Biochemist: An arginine on a strand sits amid the site on our target, a bacterial putative ATP-dependent zinc protease domain-containing protein.

The target sequence is: MTSLDIIGRAEKVTFPSLRIRKVPAKIDTGADASSIWCSKSRIIKGELRCVLFGPASEHYSGDIVIFKKRDFDLTRVANSFGHKQLRYKVKIPMEVKGRTINATFTLTDRSTKLYPVLIGRSTLQGKFLVDVRRGSPLHEVESARRKRLKFEMKRIKKELKS

The starting nanobody is: QVQLQESGGGLVQAGGSLRLSCKASGITVSGFAMTWYRQAPGKERELVALIQRSGRINTVDSVKGRFTISRDNVQNTVYLEMNNLKPEDTAVYYCNAFDGETFDDYWGQGTQVTVSS

Predicted complex (target, then binder):
């Protein structure tokens, strides 16, 4: 019987095969599937070519990631309003908390989200217990997001009074 | 007009070496993700090696340590150095240029590599 490792509410993950390291990830027991920020993707001659993250991300390089036919598929994903959309899903070995997991990610636009990667139940199941007290390594990113929201709310409140 | 011209293929004995060249015109290779693919008869085309705009290199496990991709920005040419060739390396080798911004995609006509046992 394998004991479950402890994982926080947010962790840094590494994708060794892609040479992408220490990417902030939200640990989300409320989500079925994991997702990763993808700014562009297209099938070309039977392979899925994509660019992960976006220009505003420190993890963005413009490098091309290529998935063979066996390593991607289509899936239907419900958005927060219950509507179904088609998205690519891809298999990527991921390192987190000293473990390597061959994880499946939906490709999605996370440009407006604080975390470029979301880790859902399908990746957590049988491997981790989530301790929501942990997750401070990403405090600086969350603090910057809160500052931006505070400024935006202040601006909107001004416009409402005029 | 973009053109990619592969050269350097041929017949070689197992254990031998070849260097493939992909000369580009109409684009600057440093601005593209440059990839070598190969396709053997009756098999699907497979990625062999990739050099990114950034210069980062990925090589598939089956040729790791034997094949090296490189780029010469002065000659506007991408190379595939193939050492310790095996019969299973026999294939048509294709050069590909891919722009991650526009997703423009260009292919050469291919060069035959034949490795005899």
């Amino acid at each position: 019987m394998t004991s479950l490792d402890i994982i926080g509410r947010a962790e840094k993950v590494t994708f060794p095969s892609l040479r992408i390291r220490k990417v902030p990830a939200k640990i989300d027991t409320g989500a079925d599937a994991s997702s990763i920020w993808c700014s562009k993707s297209r099938i070309i001659k039977g392979e899925l070519r994509c660019v992960l993250f976006g220009p505003a991300s420190e993890h963005y390089s413009g490098d091309i990631v290529i998935f063979k036919k066996r390593d991607f598929d289509l899936t239907r994903v419900a958005n927060s309003f219950g509507h179904k959309q088609l998205r690519y899903k891809v298999k990527i070995p991921m390192e987190v908390k000293g473990r390597t997991i061959n994880a499946t990610f939906t490709l999605t636009d996370r440009s407006t989200k604080l975390y470029p990667v979301l880790i859902g139940r399908s990746t957590l199941q049988g491997k981790f217990l989530v301790d929501v007290r942990r997750g401070s390594p990403l405090h600086e990113v969350e603090s910057a997001r809160r500052k931006r929201l505070k400024f935006e709310m202040k601006r909107i409140k001004k416009e409402l009074k005029s | 007009q973009v053109q990619l011209q592969e050269s350097g293929g041929g017949l070689v004995q197992a254990g031998g070496s070849l260097r493939l060249s992909c000369k580009a015109s109409g684009i600057t290779v440093s601005g593209f993700a440059m990839t070598w693919y190969r396709q053997a008869p009756g098999k699907e085309r497979e990625l062999v090696a990739l050099i990114q705009r950034s210069g980062r290199i990925n090589t598939v496990d089956s040729v790791k340590g034997r094949f090296t991709i490189s780029r010469d920005n002065v000659q506007n040419t991408v190379y595939l150095e193939m050492n310790n060739l095996k019969p299973e390396d026999t294939a048509v080798y294709y050069c590909n240029a891919f722009d991650g911004e526009t997703f423009d995609d260009y292919w050469g006509q291919g060069t035959q590599v034949t490795v005899s046992s």

How do they meet?

Structural biologist: All structures and outcomes here are predictions, not measurements, and may be mistaken. That arginine, target Arg49, hydrogen-bonds with binder Tyr37 and Asn96, lies against Phe98 and forms a salt bridge with Asp105. The binder's CDR2 loop meets target Arg19, Asp63 and Ile64.

Biochemist: What do the binder mutations Gly100Lys, Thr102Asn and Asp105Phe do in CDR3?

Structural biologist: Computed binding goes down sharply, leaving no reliable pose. Phenylalanine cannot keep the salt bridge to target Arg49, and lysine brings positive charge near target Lys40. Either could contribute.

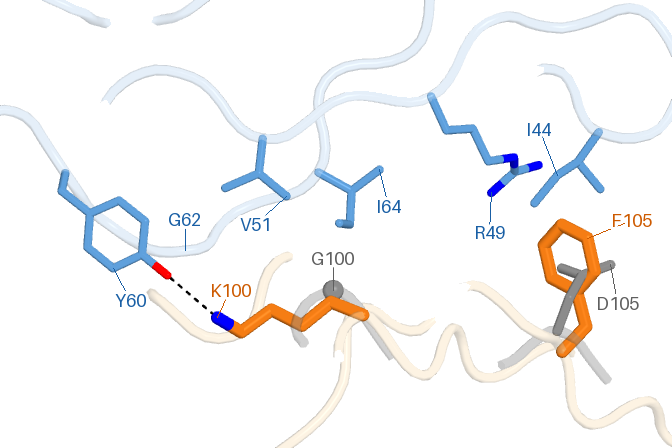
Asp105Phe and Gly100Lys near target Ile44, Arg49 and Ile64, with old side chains gray, new ones orange and target residues blue. Here and below, any dashes link polar atoms that lie close in one sampled model; the text goes by what most predictions agree on, which may be fewer bonds.

Biochemist: And Phe98His with Phe103Trp, again from the start?

Structural biologist: That is inferior by the score. His98 gains a hydrogen bond to target Arg49 but leaves Ile44. Trp103 loses the backbone hydrogen bond to target Arg42 and the contact with Val51, perhaps because its larger ring shifts CDR3.

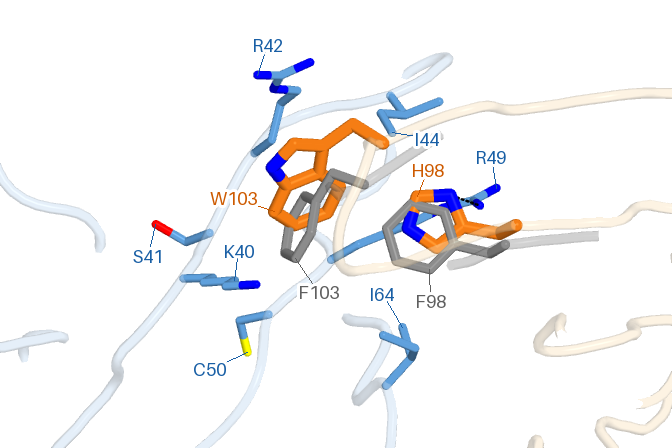
Phe103Trp and Phe98His beside target Arg42, Ile44 and Arg49.

Biochemist: What about Asn96Thr, Phe103Val and Asp105Gln?

Structural biologist: The modelled interaction gets much weaker, and the binder's placement becomes uncertain. Two polar partners of target Arg49 change together, while valine probably covers less of the target strand from Lys40 to Arg42.

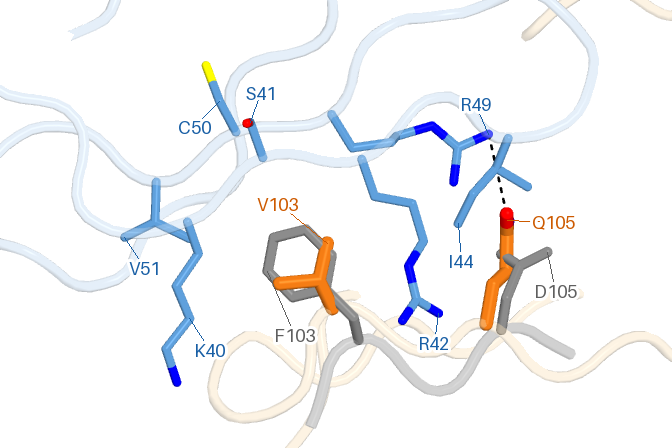
Phe103Val and Asp105Gln with target Lys40, Arg42 and Arg49.

Biochemist: How do Gly100Ala and Phe103Met fare?

Structural biologist: Computed binding goes up, making this the working design. Ala100, like glycine, only grazes the target. Met103 gives up target Val51 but still lies along Lys40, Ser41 and Arg42, keeping the backbone hydrogen bond. Flexible methionine may suit that strand, or alanine may steady the loop.

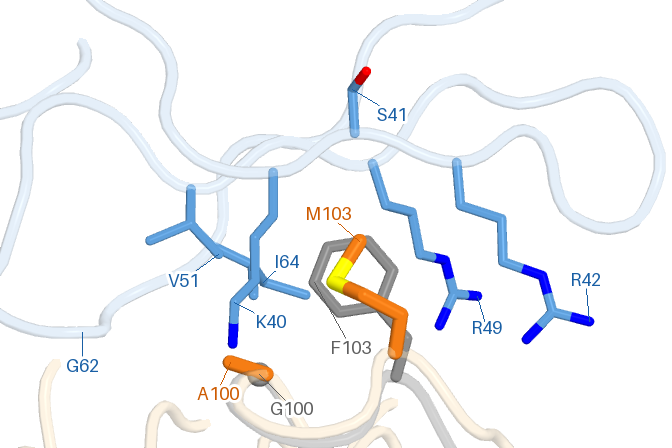
Phe103Met and Gly100Ala near target Lys40, Arg42 and Ile64.

Biochemist: From there, what follows Gln52Asn and Thr102Asn?

Structural biologist: The modelled interaction gets weaker. In CDR2, Asn52 still touches target Asp63 and bonds to the Ile64 backbone, while binder residue 102 still lacks a steady partner. Some polar contacts appear elsewhere, but binder Arg56 stops resting on target Arg19. The contacts don't clearly explain the decline.

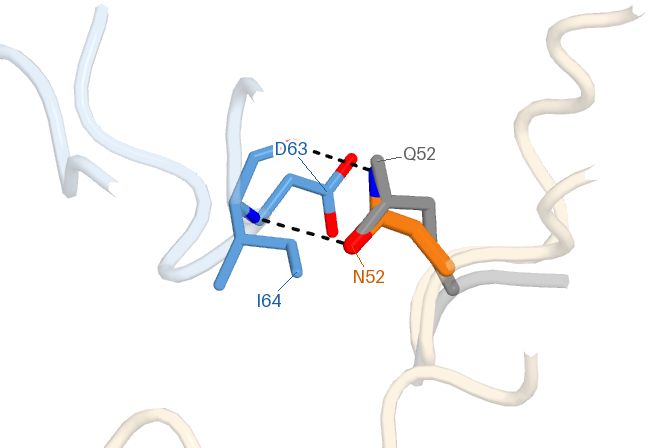
Gln52Asn beside target Asp63 and Ile64.

Biochemist: Suppose the step is Arg53His, Arg56Leu and Ala100Thr?

Structural biologist: It is inferior to the working design by the score. Binder position 53 stays peripheral, and Thr100 gains hydrogen bonds to target Lys40 and Gly62. Leu56 still touches target Arg19 but cannot form the salt bridge to Asp63, a loss that may outweigh those gains.

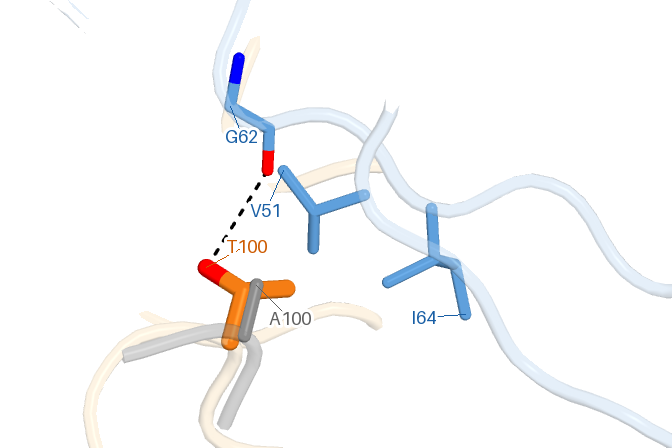
Ala100Thr among target Val51, Gly62 and Ile64.

Biochemist: What happens with Leu50Lys and Asn96Arg?

Structural biologist: Computed binding goes far down, with no dependable pose. Binder Asn96 hydrogen-bonds to target Arg49, so an arginine there plausibly brings crowding and repulsion. In CDR2, Lys50 would also put a charge near the target's nonpolar Ile66.

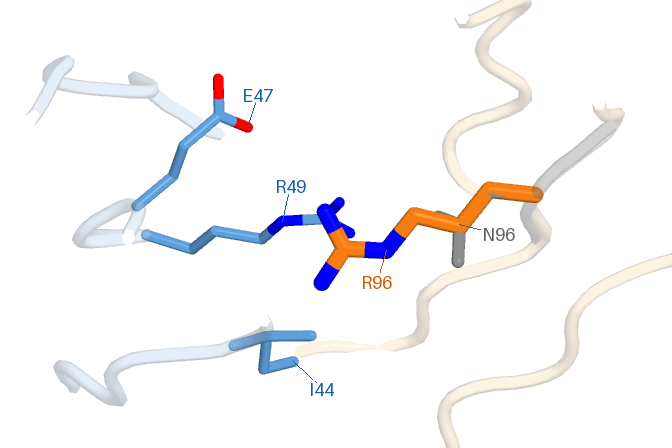
Asn96Arg, laid onto the earlier design's pose, near target Ile44, Glu47 and Arg49.

Biochemist: And Gln52Val with Ala100Gln?

Structural biologist: The pair is far inferior by the score, and no clear pose emerges. Valine's side chain cannot hydrogen-bond to the backbone of target Ile64, and Gln100 may be too long for the space beside target Gly62.

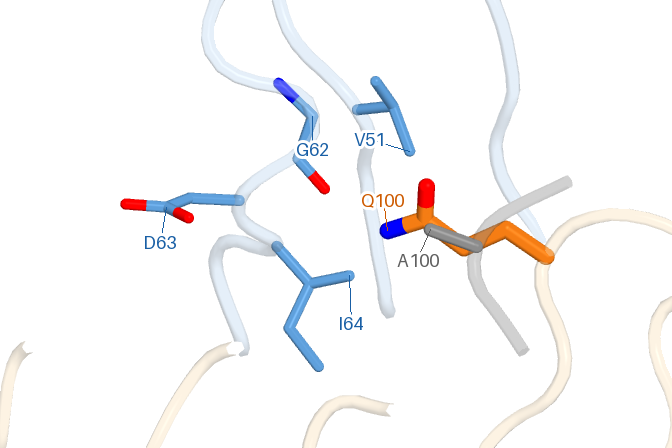
Ala100Gln, overlaid on the earlier design's pose, with target Val51, Gly62 and Ile64.

Biochemist: How about Gln52Leu and Ser54Tyr in CDR2?

Structural biologist: The modelled interaction gets far weaker, without a trustworthy arrangement. Leucine lacks the amide that reaches the target backbone, and bulky tyrosine replaces a serine bonded to target Asp63. Their effects can't be separated.

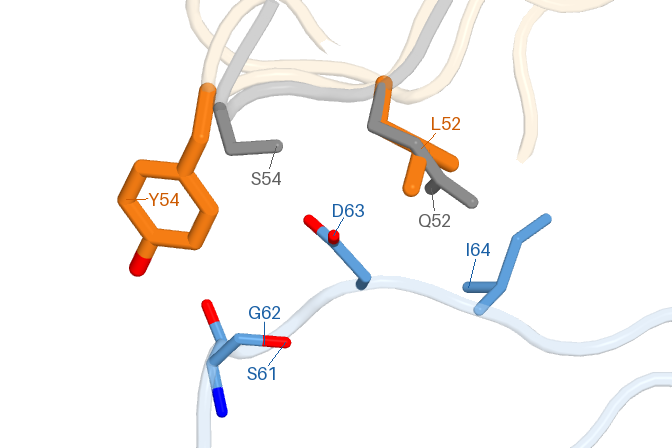
Gln52Leu and Ser54Tyr, placed on the earlier design's pose, beside target Asp63 and Ile64.

Biochemist: What comes of Leu50Met, Gln52His and Asp104Trp?

Structural biologist: Computed binding goes down steeply, and the pose is unresolved. Binder Leu50 only brushes target Ile66, but the other two positions have more to lose. Histidine may miss glutamine's bond to target Ile64, and tryptophan cannot keep aspartate's salt bridge to target Arg42.

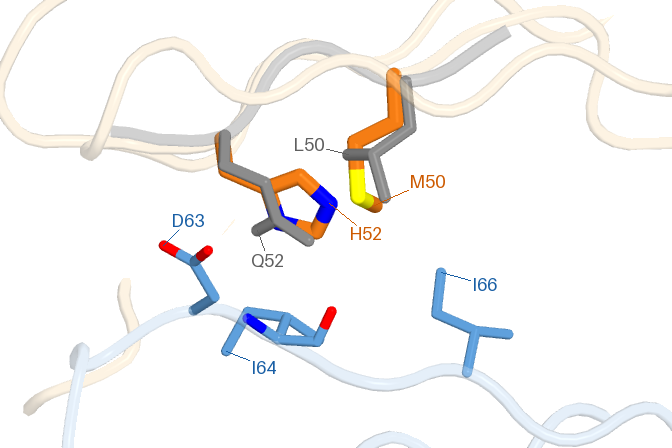
Gln52His and Leu50Met near target Asp63, Ile64 and Ile66.

Biochemist: And Asn96Tyr with Thr102Ile in CDR3?

Structural biologist: By the score, this is inferior. Tyr96 both bonds to and leans on target Arg49, while Ile102 skims target Arg42. Elsewhere, binder Glu44 loses a salt bridge to target Lys69, so the larger ring may be nudging the framework.

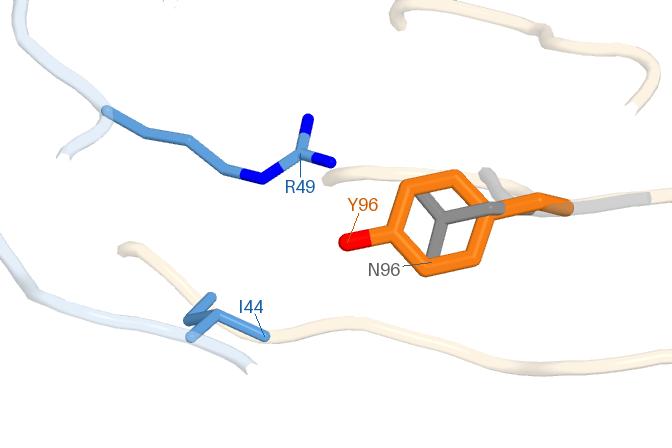
Asn96Tyr beside target Ile44 and Arg49.

Biochemist: What do Ser54Lys, Phe98His and Ala100Pro give?

Structural biologist: The modelled interaction gets stronger, and all three join the working design. Lys54 gives up the hydrogen bond to target Asp63. His98 trades contact with target Ile44 for a hydrogen bond to Arg49, which binder Met103 now touches too. Pro100 settles against target Ile64 and may stiffen CDR3. Phe98His also appears in an inferior pair, so its own contribution is uncertain.

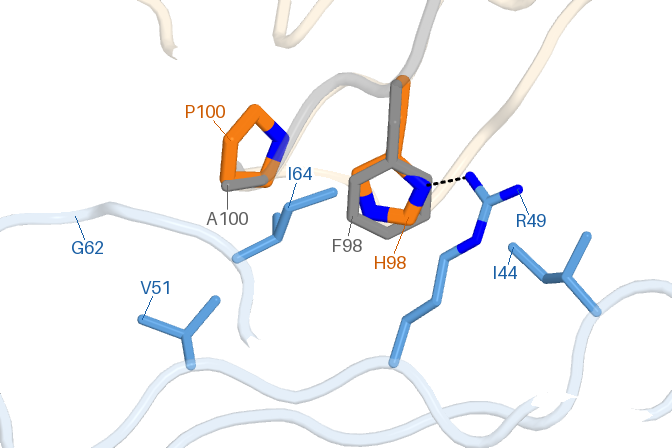
Phe98His and Ala100Pro with target Ile44, Arg49 and Ile64.

Biochemist: On that background, what about Gln52Asn and Ile57Gln?

Structural biologist: They are far inferior by the score, with no convincing pose. The shorter Asn52 may reach target Ile64 less comfortably. Binder Ile57 bonds to target Arg19 through its backbone, so any harm from that mutation is probably indirect.

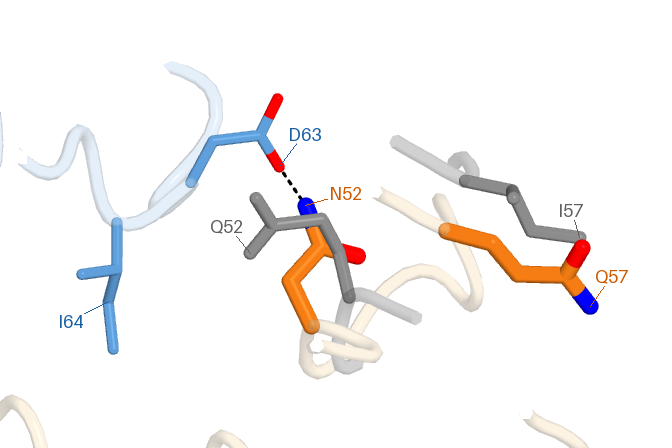
Gln52Asn and Ile57Gln with target Asp63 and Ile64.

Biochemist: How does Ala33Phe with Glu101Met turn out?

Structural biologist: Computed binding goes down a long way, and the placement is unclear. In CDR1, Ala33 sits against target Ile64, where a ring may not fit. Binder Glu101 bonds to target Lys40 through its backbone, though its negative charge may also suit that lysine.

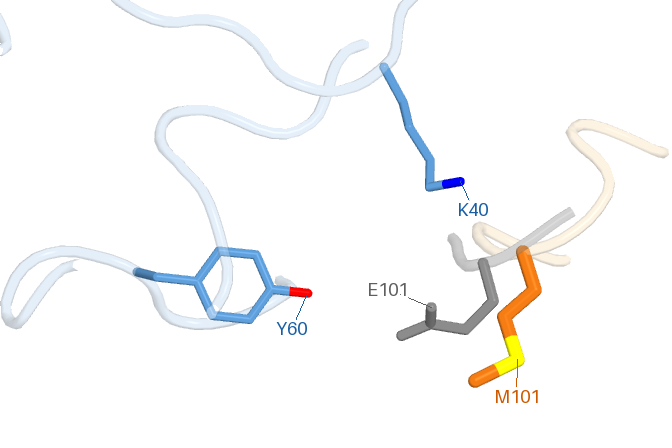
Glu101Met, set onto the earlier design's pose, near target Lys40 and Tyr60.

Biochemist: And Leu50His, Arg53Glu and Asp105Asn?

Structural biologist: The modelled interaction gets much weaker, leaving no credible pose. Binder Leu50 now rests on target Ile64, which polar histidine may suit less. Glu53 adds negative charge near target Asp63, and Asn105 removes it near target Arg49. Any of these could matter.

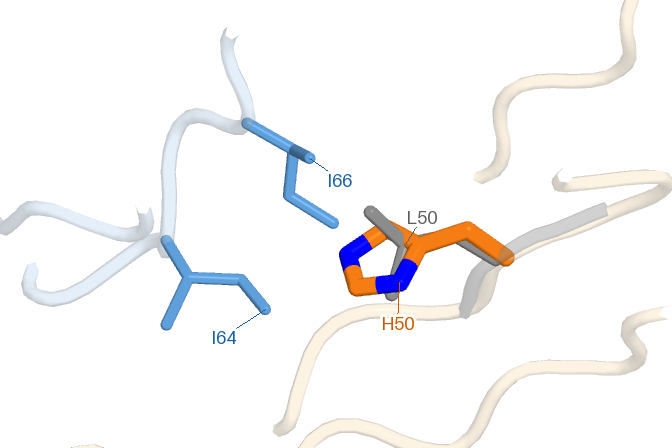
Leu50His, superimposed on the earlier design's pose, beside target Ile64 and Ile66.

Biochemist: What about Thr35Pro and Asp104Ser?

Structural biologist: This step is superior by the score, and both mutations are kept. In CDR1, Pro35 just reaches target Arg49, whereas threonine has no steady contact. Ser104 only grazes target Arg42, as the aspartate does by this stage. Such faint contacts don't explain the gain.

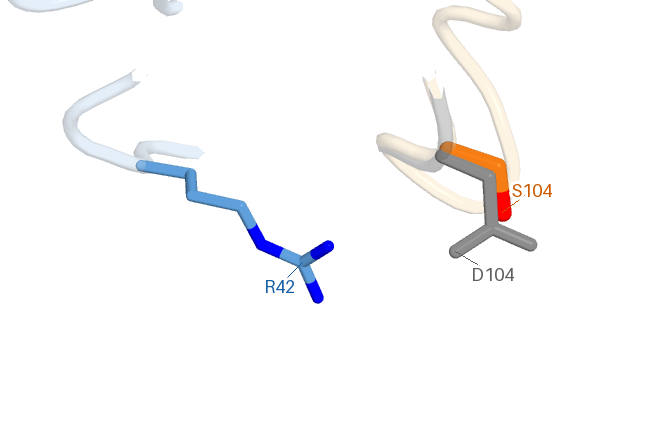
Asp104Ser beside target Arg42.

Biochemist: Which design comes out best overall?

Structural biologist: That one, which is far superior to the start by the score. It carries Thr35Pro, Ser54Lys, Phe98His, Gly100Pro, Phe103Met and Asp104Ser. In its confidently predicted interface, binder Lys54 and Arg56 also hydrogen-bond to the backbones of target Ser61 and Leu18, respectively.

Its sequence is: QVQLQESGGGLVQAGGSLRLSCKASGITVSGFAMPWYRQAPGKERELVALIQRKGRINTVDSVKGRFTISRDNVQNTVYLEMNNLKPEDTAVYYCNAHDPETMSDYWGQGTQVTVSS

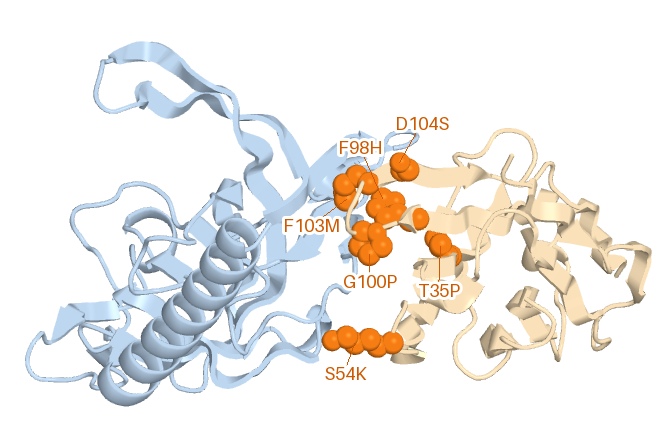
The whole final complex, with the target pale blue, the binder pale orange and side chains that differ from the start as orange spheres.

Biochemist: So what does this target want from a binder?

Structural biologist: The predictions favor surrounding target Arg49 with hydrogen-bonding partners, here binder Tyr37, Asn96 and His98, with acidic Asp105 nearby. Target Ile64 and Ile66 take nonpolar cover from binder Ala33, Leu47 and Leu50. In CDR2, the favored residues include Gln52, whose amide reaches the target backbone, and Arg56, which pairs with target Asp63. In CDR3, they include a compact alanine or proline at 100 and flexible Met103, with backbone hydrogen bonds from 101 and 103 to target Lys40 and Arg42.

The predictions disfavor every variant that replaces binder Gln52, Asn96 or Asp105, along with those carrying long side chains at 100 or a ring at 33. Because each step combines mutations, these preferences remain inferences about the individual positions.